Researcher: A proline in a loop marks this site on bacterial L-ribulose-5-phosphate 4-epimerase, and a 75-residue minibinder sits against it.

The target is: MKTPSAQRKGRAARATPPAPPSRTDLSADRRELAAFMRRLYRQRLTTTSGGNLSVRVDADSILLTASKHDKARLTAGQVCVLRLDGTNLTPGLTPSIEAGMHLAIYCRHPHVRAIVHAHPATATAFCAAREPINCRLIAEAYAVVGTPVWADYACMGSEGLAEAVAEAAGRGPCVLMANHGILTTGATLLEAFDCLEVLEIAAQTTLIVRQLGGGRPLDDDRLAELDRLMGRNRRA

The starting binder is: MYSEKEIEEIAEKAVKLAEKYYSDVMSKEEIEEAREELKLGLEEGLTKEDLIIGFRLVGSPEFAKVLEKVFGIKA

Structure prediction before any mutation:
């Protein structure tokens, strides 16, 4: 894993949270991550082999779902423990082919504590069409998701993909990966998961509203009200 | 870093200590699983500290203590 240089000056307004304390037993965290993976499948937000979830558990370590397992039945014992440098502390498990992408985000963005990556059908279709998902049609979509950001296509598992997604994650918590799928970040696993669910609904709403003859998105004043409610100072 | 022979010797020493001191809390199956995980970690080149920390983090604190004794370190 290559650690990028500290050149993300454009986000200087966001304070870096303190490093989490070291953990001595991650069994409960592994159970929770596995439960969210199973929930992702049950909600039809991913496929049997698709999707990968991770959480930062301390300054140096993450949990990441292992590859080559039925995501509908994932257990705590199928959750890898990785150091941020890529060292696999659970050598009997094979990390996701996309582990590099998760590690790059955590290394570059210390405030990110959870990542959800999946292929929800409608949102992924928008990623393939290169069409915007209109998160301004419904207040919840704007409040939870904001404005999604794009990452250019790169081959899955490649350093190019990891770099593209890590850069995009610095611009917002909801990343549309061209021709691939969705990645969301959060301060908690629930927050990142919620963002992905709401985005998929926003994609469905965008499509349906288009069929109804187009919608009336919230104007800038209404979006500013939501930004203030959510504690955001952004005007875009 | 470790030869195959060294890996087998480290693993056997760890299993003997686990059986001697922790057989009341680790089943034979758990000790064998820990043995295999330890061997894989040594083959992959994990540091002694990372091996100890890894077992602790996955809920195997007794085997982590065994490895502290085997390696003569605290992690």
């Amino acid at each position: 894993m290559k650690t990028p240089s500290a050149q993300r000056k454009g986000r200087a307004a966001r304070a870096t949270p303190p490093a989490p304390p070291s953990r001595t037993d991650l069994s409960a965290d592994r159970r929770e991550l596995a439960a969210f993976m199973r929930r992702l499948y049950r909600q039809r937000l991913t496929t049997t082999s698709g999707g990968n979830l991770s959480v930062r558990v301390d300054a140096d370590s993450i949990l990441l779902t292992a590859s080559k397992h039925d995501k509908a039945r994932l257990t705590a014992g199928q959750v890898c423990v990785l150091r941020l440098d890529g060292t696999n502390l659970t050598p009997g498990l094979t990390p996701s082919i996309e582990a590099g992408m998760h590690l790059a985000i955590y290394c570059r963005h210390p405030h990110v504590r959870a990542i959800v990556h999946a292929h929800p059908a409608t949102a992924t279709a928008f990623c393939a069409a290169r069409e915007p998902i209109n998160c301004r049609l419904i207040a919840e979509a704007y409040a939870v998701v904001g404005t999604p950001v794009w990452a250019d296509y790169a081959c899955m598992g490649s350093e190019g993909l990891a770099e593209a997604v890590a850069e995009a994650a610095g611009r917002g918590p909801c990343v549309l990966m061209a021709n691939h799928g969705i990645l969301t970040t959060g301060a908690t696993l629930l927050e990142a998961f919620d963002c992905l669910e709401v985005l998929e609904i926003a994609a469905q709403t965008t499509l349906i509203v288009r069929q109804l003859g187009g919608g009336r998105p919230l104007d800038d004043d209404r979006l500013a009200e939501l930004d203030r409610l959510m504690g955001r100072n952004r005007r875009a | 870093m470790y030869s195959e022979k060294e890996i087998e010797e480290i693993a056997e020493k760890a299993v003997k200590l686990a059986e001697k001191y922790y057989s009341d809390v680790m089943s034979k199956e758990e000790i064998e699983e820990a043995r295999e995980e330890l061997k894989l970690g040594l083959e992959e080149g994990l540091t002694k500290e990372d091996l100890i920390i890894g077992f602790r983090l996955v809920g195997s604190p007794e085997f982590a203590k065994v490895l502290e004794k085997v390696f003569g370190i605290k992690a």

Modeller: That proline is the target's P91. Every structure and change in binding described here comes from computation, not measurement. Each step is compared with the reference, the best design so far.

Researcher: The binder's G54, in helix 3, grazes target L89. What does G54->A do?

Modeller: It is predicted to bind far worse, and no reliable pose emerges. There may be no room here for even a methyl group.

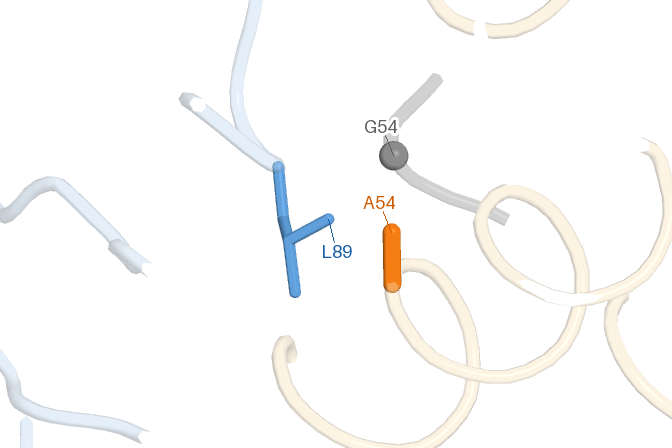
G54->A beside target L89, with the old residue gray, the new orange and the target blue. Each close-up shows one of several predicted models, with close polar atoms joined by dashes; the text goes by what most predictions agree on, which may be fewer bonds.

Researcher: V58, also in helix 3, rests against target R30. What about V58->Y?

Modeller: The calculation strongly disfavors it and cannot place the binder with confidence. The ring is probably too large for the space valine fills.

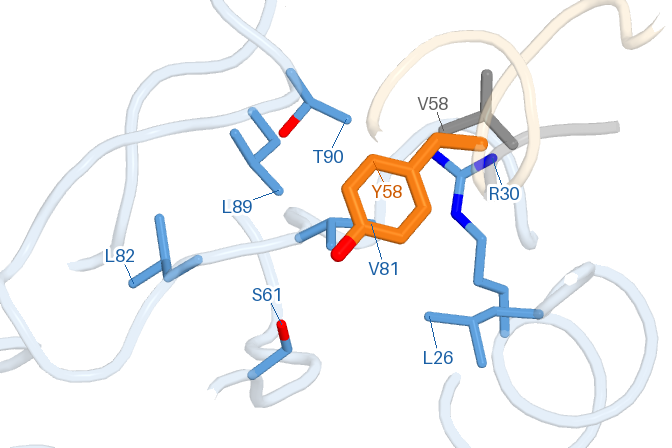
V58->Y laid onto the reference pose, with target L26, R30, V81 and L89.

Researcher: Nearby, binder R56 lies against target T24. And R56->H?

Modeller: That is computed to be unfavorable. Histidine contacts target R23 instead, and the binder shifts, perhaps into a poorer overall fit.

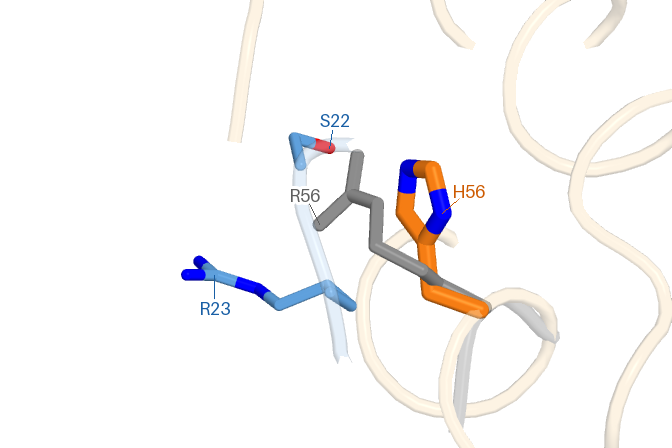
R56->H with target S22 and R23, the old binder laid onto the new pose.

Researcher: In helix 2, L40 presses on target P91 and G41 brushes it. How do L40->A and G41->M fare together?

Modeller: They are predicted to bind much worse, with no dependable pose. Lost hydrophobic cover, crowding by methionine, or both could be responsible.

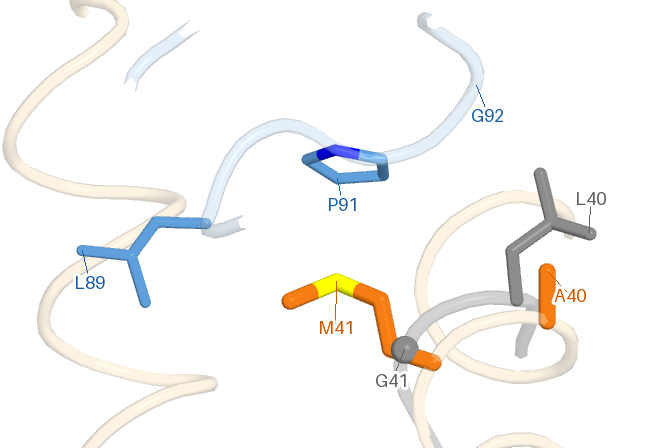
L40->A and G41->M with target L89, P91 and G92.

Researcher: Take R56->D with G59->Q. The arginine meets target T24, while the loop glycine skims target D25 and S27.

Modeller: The pair is heavily disfavored by the calculation, leaving the placement uncertain. Aspartate might repel target D25, or the loop might need glycine's flexibility; this step cannot separate them.

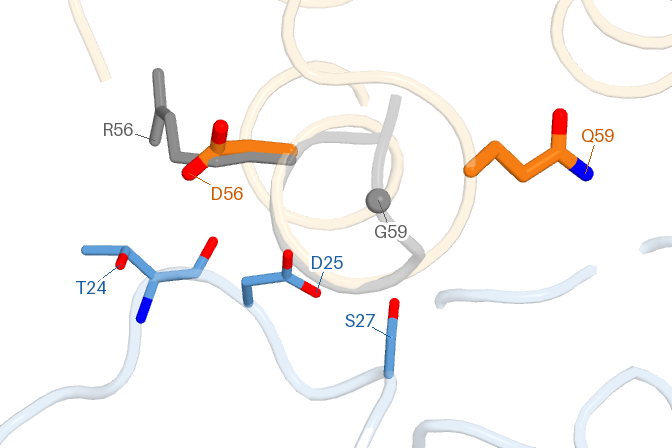
R56->D and G59->Q laid onto the reference pose, with target T24, D25 and S27.

Researcher: What if that arginine against target T24 undergoes R56->Y?

Modeller: It is predicted to bind better and becomes the reference. Tyrosine lies against target R23, which also gains a salt bridge from binder E68. Histidine reached R23 too, so the benefit may lie in the larger ring and the accompanying charge pair.

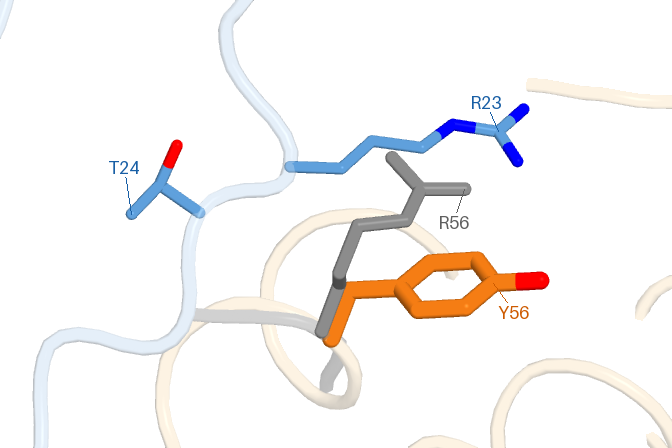
R56->Y with target R23 and T24.

Researcher: I53, in helix 3, lightly touches target P21, S22 and R83. What follows from I53->W?

Modeller: The substitution is computed to be unfavorable. Tryptophan spreads over target P18 through P21 and R83, but binder Y56 and E68 both lose target R23. That loss seems to outweigh the added surface.

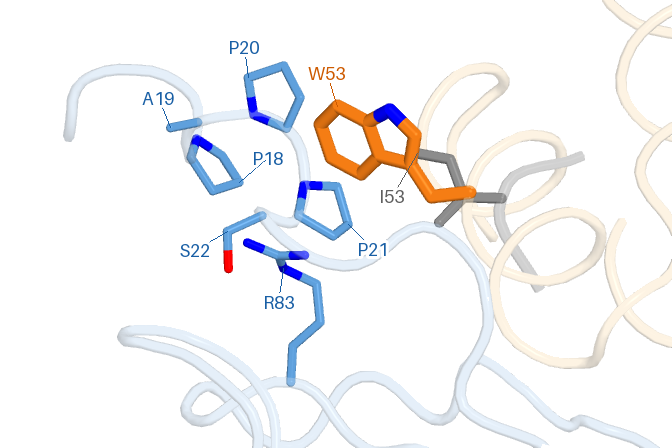
I53->W with target P18 through S22 and R83.

Researcher: Neither E36 nor E44, in helix 2, keeps a steady hold on the target. What about E36->N with E44->Q?

Modeller: The calculation favors the pair, and both enter the reference. Q44 rests on target P91 and hydrogen-bonds to its backbone, while N36 finds no lasting partner. The amide's bond is a plausible cause, though shedding negative charge may matter, and neither substitution is tested alone.

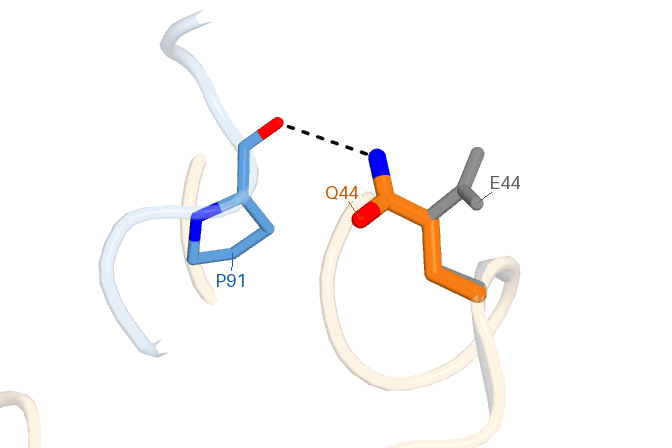
E44->Q with target P91.

Researcher: E37, on the same helix, contacts target P91 and hydrogen-bonds to the backbone of target G92. And E37->L?

Modeller: Predicted binding is far worse, with no convincing pose. Leucine's side chain cannot make that hydrogen bond, which probably helps position the helix.

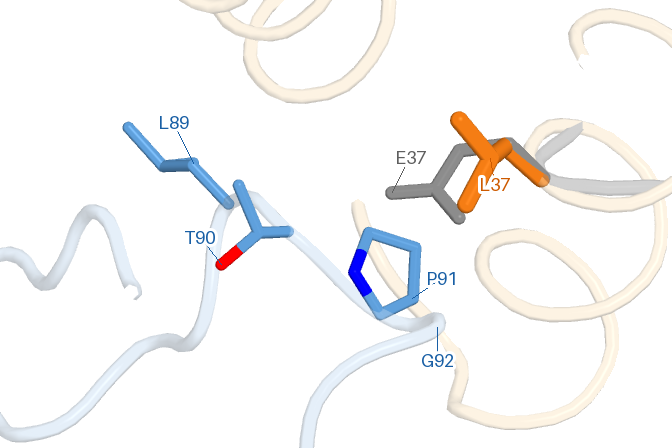
E37->L laid onto the reference pose, with target L89 through G92.

Researcher: E68, in helix 4, has that salt bridge to target R23. How does E68->W do?

Modeller: It is disfavored by the calculation. Tryptophan settles on target P17 and the binder moves, with its Y56 and L57 leaving R23. New contacts with target prolines apparently cannot replace the charge pair.

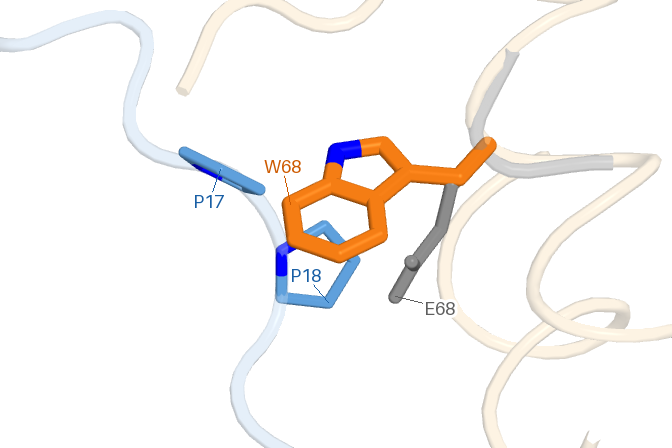
E68->W with target P17 and P18, the old binder laid onto the new pose.

Researcher: And E68->Y, replacing the same partner of target R23?

Modeller: That is computed to be very unfavorable. Tyrosine touches target P17 and P18 and bonds to the P18 backbone, but the pose shifts and R23 is again released, the likely cost. The contacts do not explain why it fares worse than tryptophan.

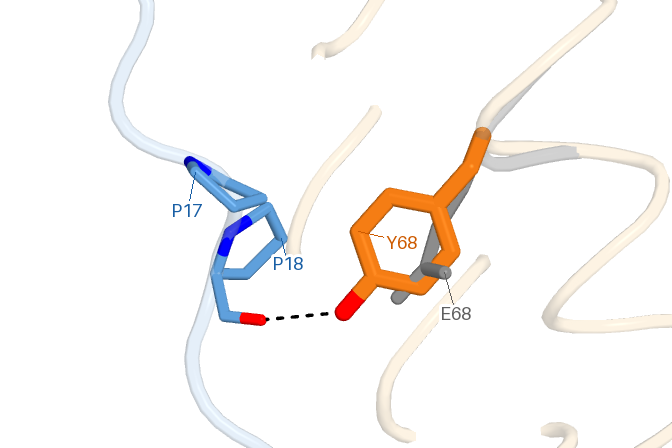
E68->Y with target P17 and P18, the old binder laid onto the new pose.

Researcher: L57, in helix 3, lies against target R23 and L26, sharing a backbone hydrogen bond with L26. What does L57->R do?

Modeller: It is favored by the calculation and carried forward. Arginine keeps those contacts, adds target S22, hydrogen-bonds to target S61 and the T24 backbone, and forms a salt bridge with target D58. Its long stem seems to stand in for leucine while its charged tip reaches polar partners.

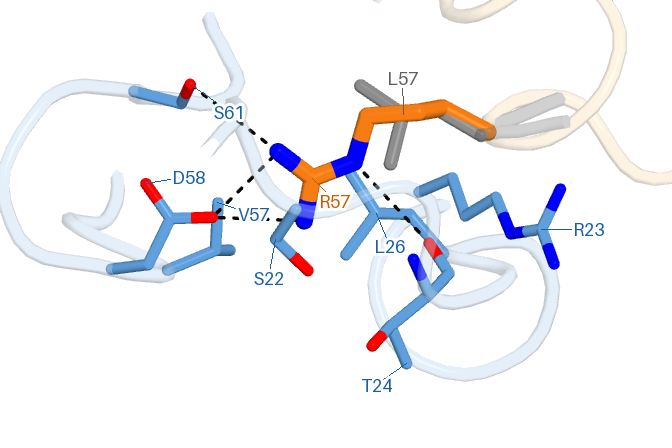
L57->R with target S22, R23, T24, L26, D58 and S61.

Researcher: The binder's loop residue L46 touches target P91, and D50 in helix 3 touches target L89. What about L46->F with D50->G?

Modeller: Together they are predicted to bind much worse. Phenylalanine spans target N88 through P91, glycine hardly reaches L89, and the shifted binder loses the contacts its E37 and L40 made with that loop. The ring may displace helix 2, or glycine may loosen helix 3.

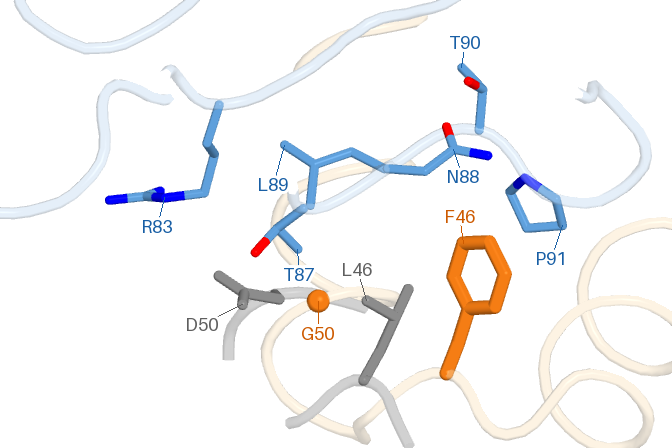
L46->F and D50->G with target R83 and T87 through P91.

Researcher: Binder G41 only brushes target P91. How does G41->Y fare?

Modeller: The calculation strongly disfavors it. Tyrosine contacts target L89 and P91 and bonds to the L89 backbone, but binder L46 loses P91. Bulk here probably spoils the close fit around the proline.

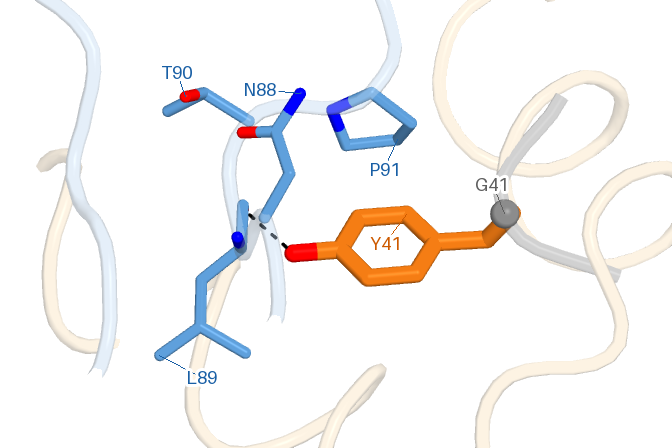
G41->Y with target N88 through P91.

Researcher: Binder R57 engages target S22, R23, T24, L26, D58 and S61. What happens with R57->E?

Modeller: It is computed to be highly unfavorable, and no trustworthy pose remains. A negative charge probably repels target D58, which neutral leucine would not do and positive arginine would attract.

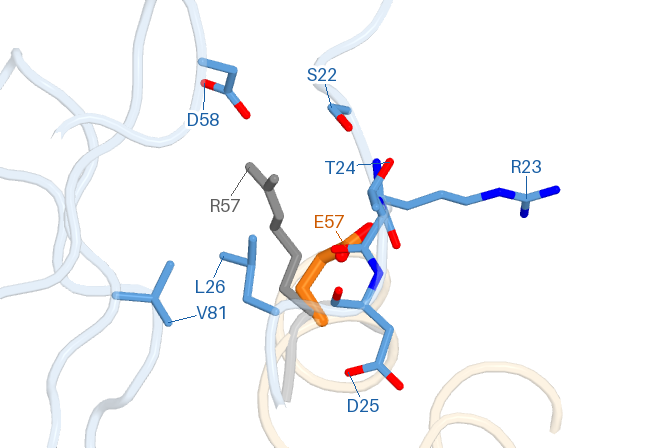
R57->E laid onto the reference pose, with target S22 through L26, D58 and V81.

Researcher: Binder Q44 holds target P91 and its backbone, and binder D50 rests on target L89. And Q44->Y with D50->F?

Modeller: This pair is predicted to bind far worse. Tyrosine touches target N88 and P91, bonding to the N88 backbone, and phenylalanine meets target R83, T87 and L89. The binder shifts, its E37 slipping off P91 and its Y56 losing a hydrogen bond to target R23. Either ring might force that move.

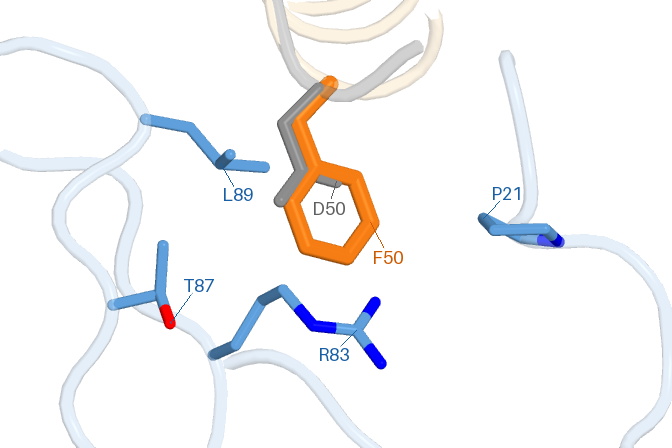
D50->F with target P21, R83, T87 and L89.

Researcher: A75, at the binder's tail, just reaches target R23. What does A75->Q do?

Modeller: Predicted binding is essentially unchanged, so the reference stays. Glutamine gains a hydrogen bond to R23 as binder Y56 loses one, plausibly an even trade.

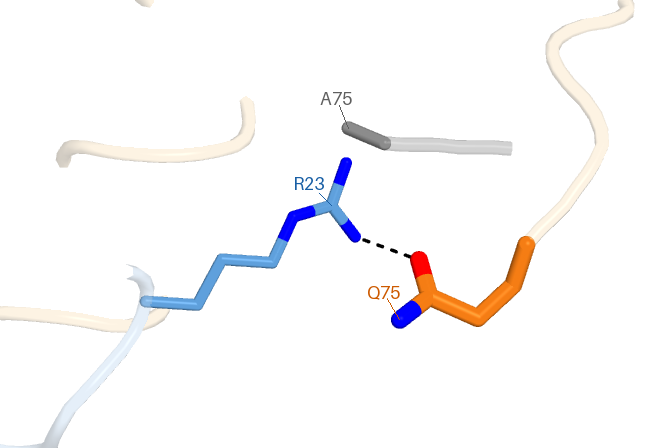
A75->Q with target R23, the old binder laid onto the new pose.

Researcher: Which design comes out best overall?

Modeller: The one carrying E36->N, E44->Q, R56->Y and L57->R. It has a confidently modelled interface and is predicted to bind far better than the start.

Its sequence is: MYSEKEIEEIAEKAVKLAEKYYSDVMSKEEIEEARNELKLGLEQGLTKEDLIIGFYRVGSPEFAKVLEKVFGIKA

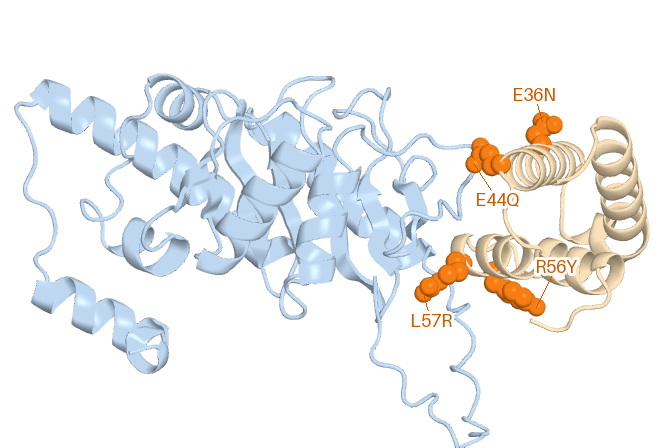
The final complex, target pale blue and binder pale orange, with side chains that differ from the start as orange spheres.

Researcher: So what does this target want from a binder?

Modeller: The predictions favor two anchors. Around target P91, they favor leucines at binder positions 40 and 46, with E37 and Q44 hydrogen-bonding to the target loop's backbone. Around target R23, they favor a tyrosine at binder 56, an acid at 68, and a long, positive side chain at 57 that reaches target D58 and S61.

They also favor keeping the binder's G41, G54 and compact V58. The things to avoid are an acid at binder 57, a hydrophobic replacement at 37, and large rings at 41, 53, 58 or 68. Extra contacts are computed to be a poor bargain here when they disturb either anchor.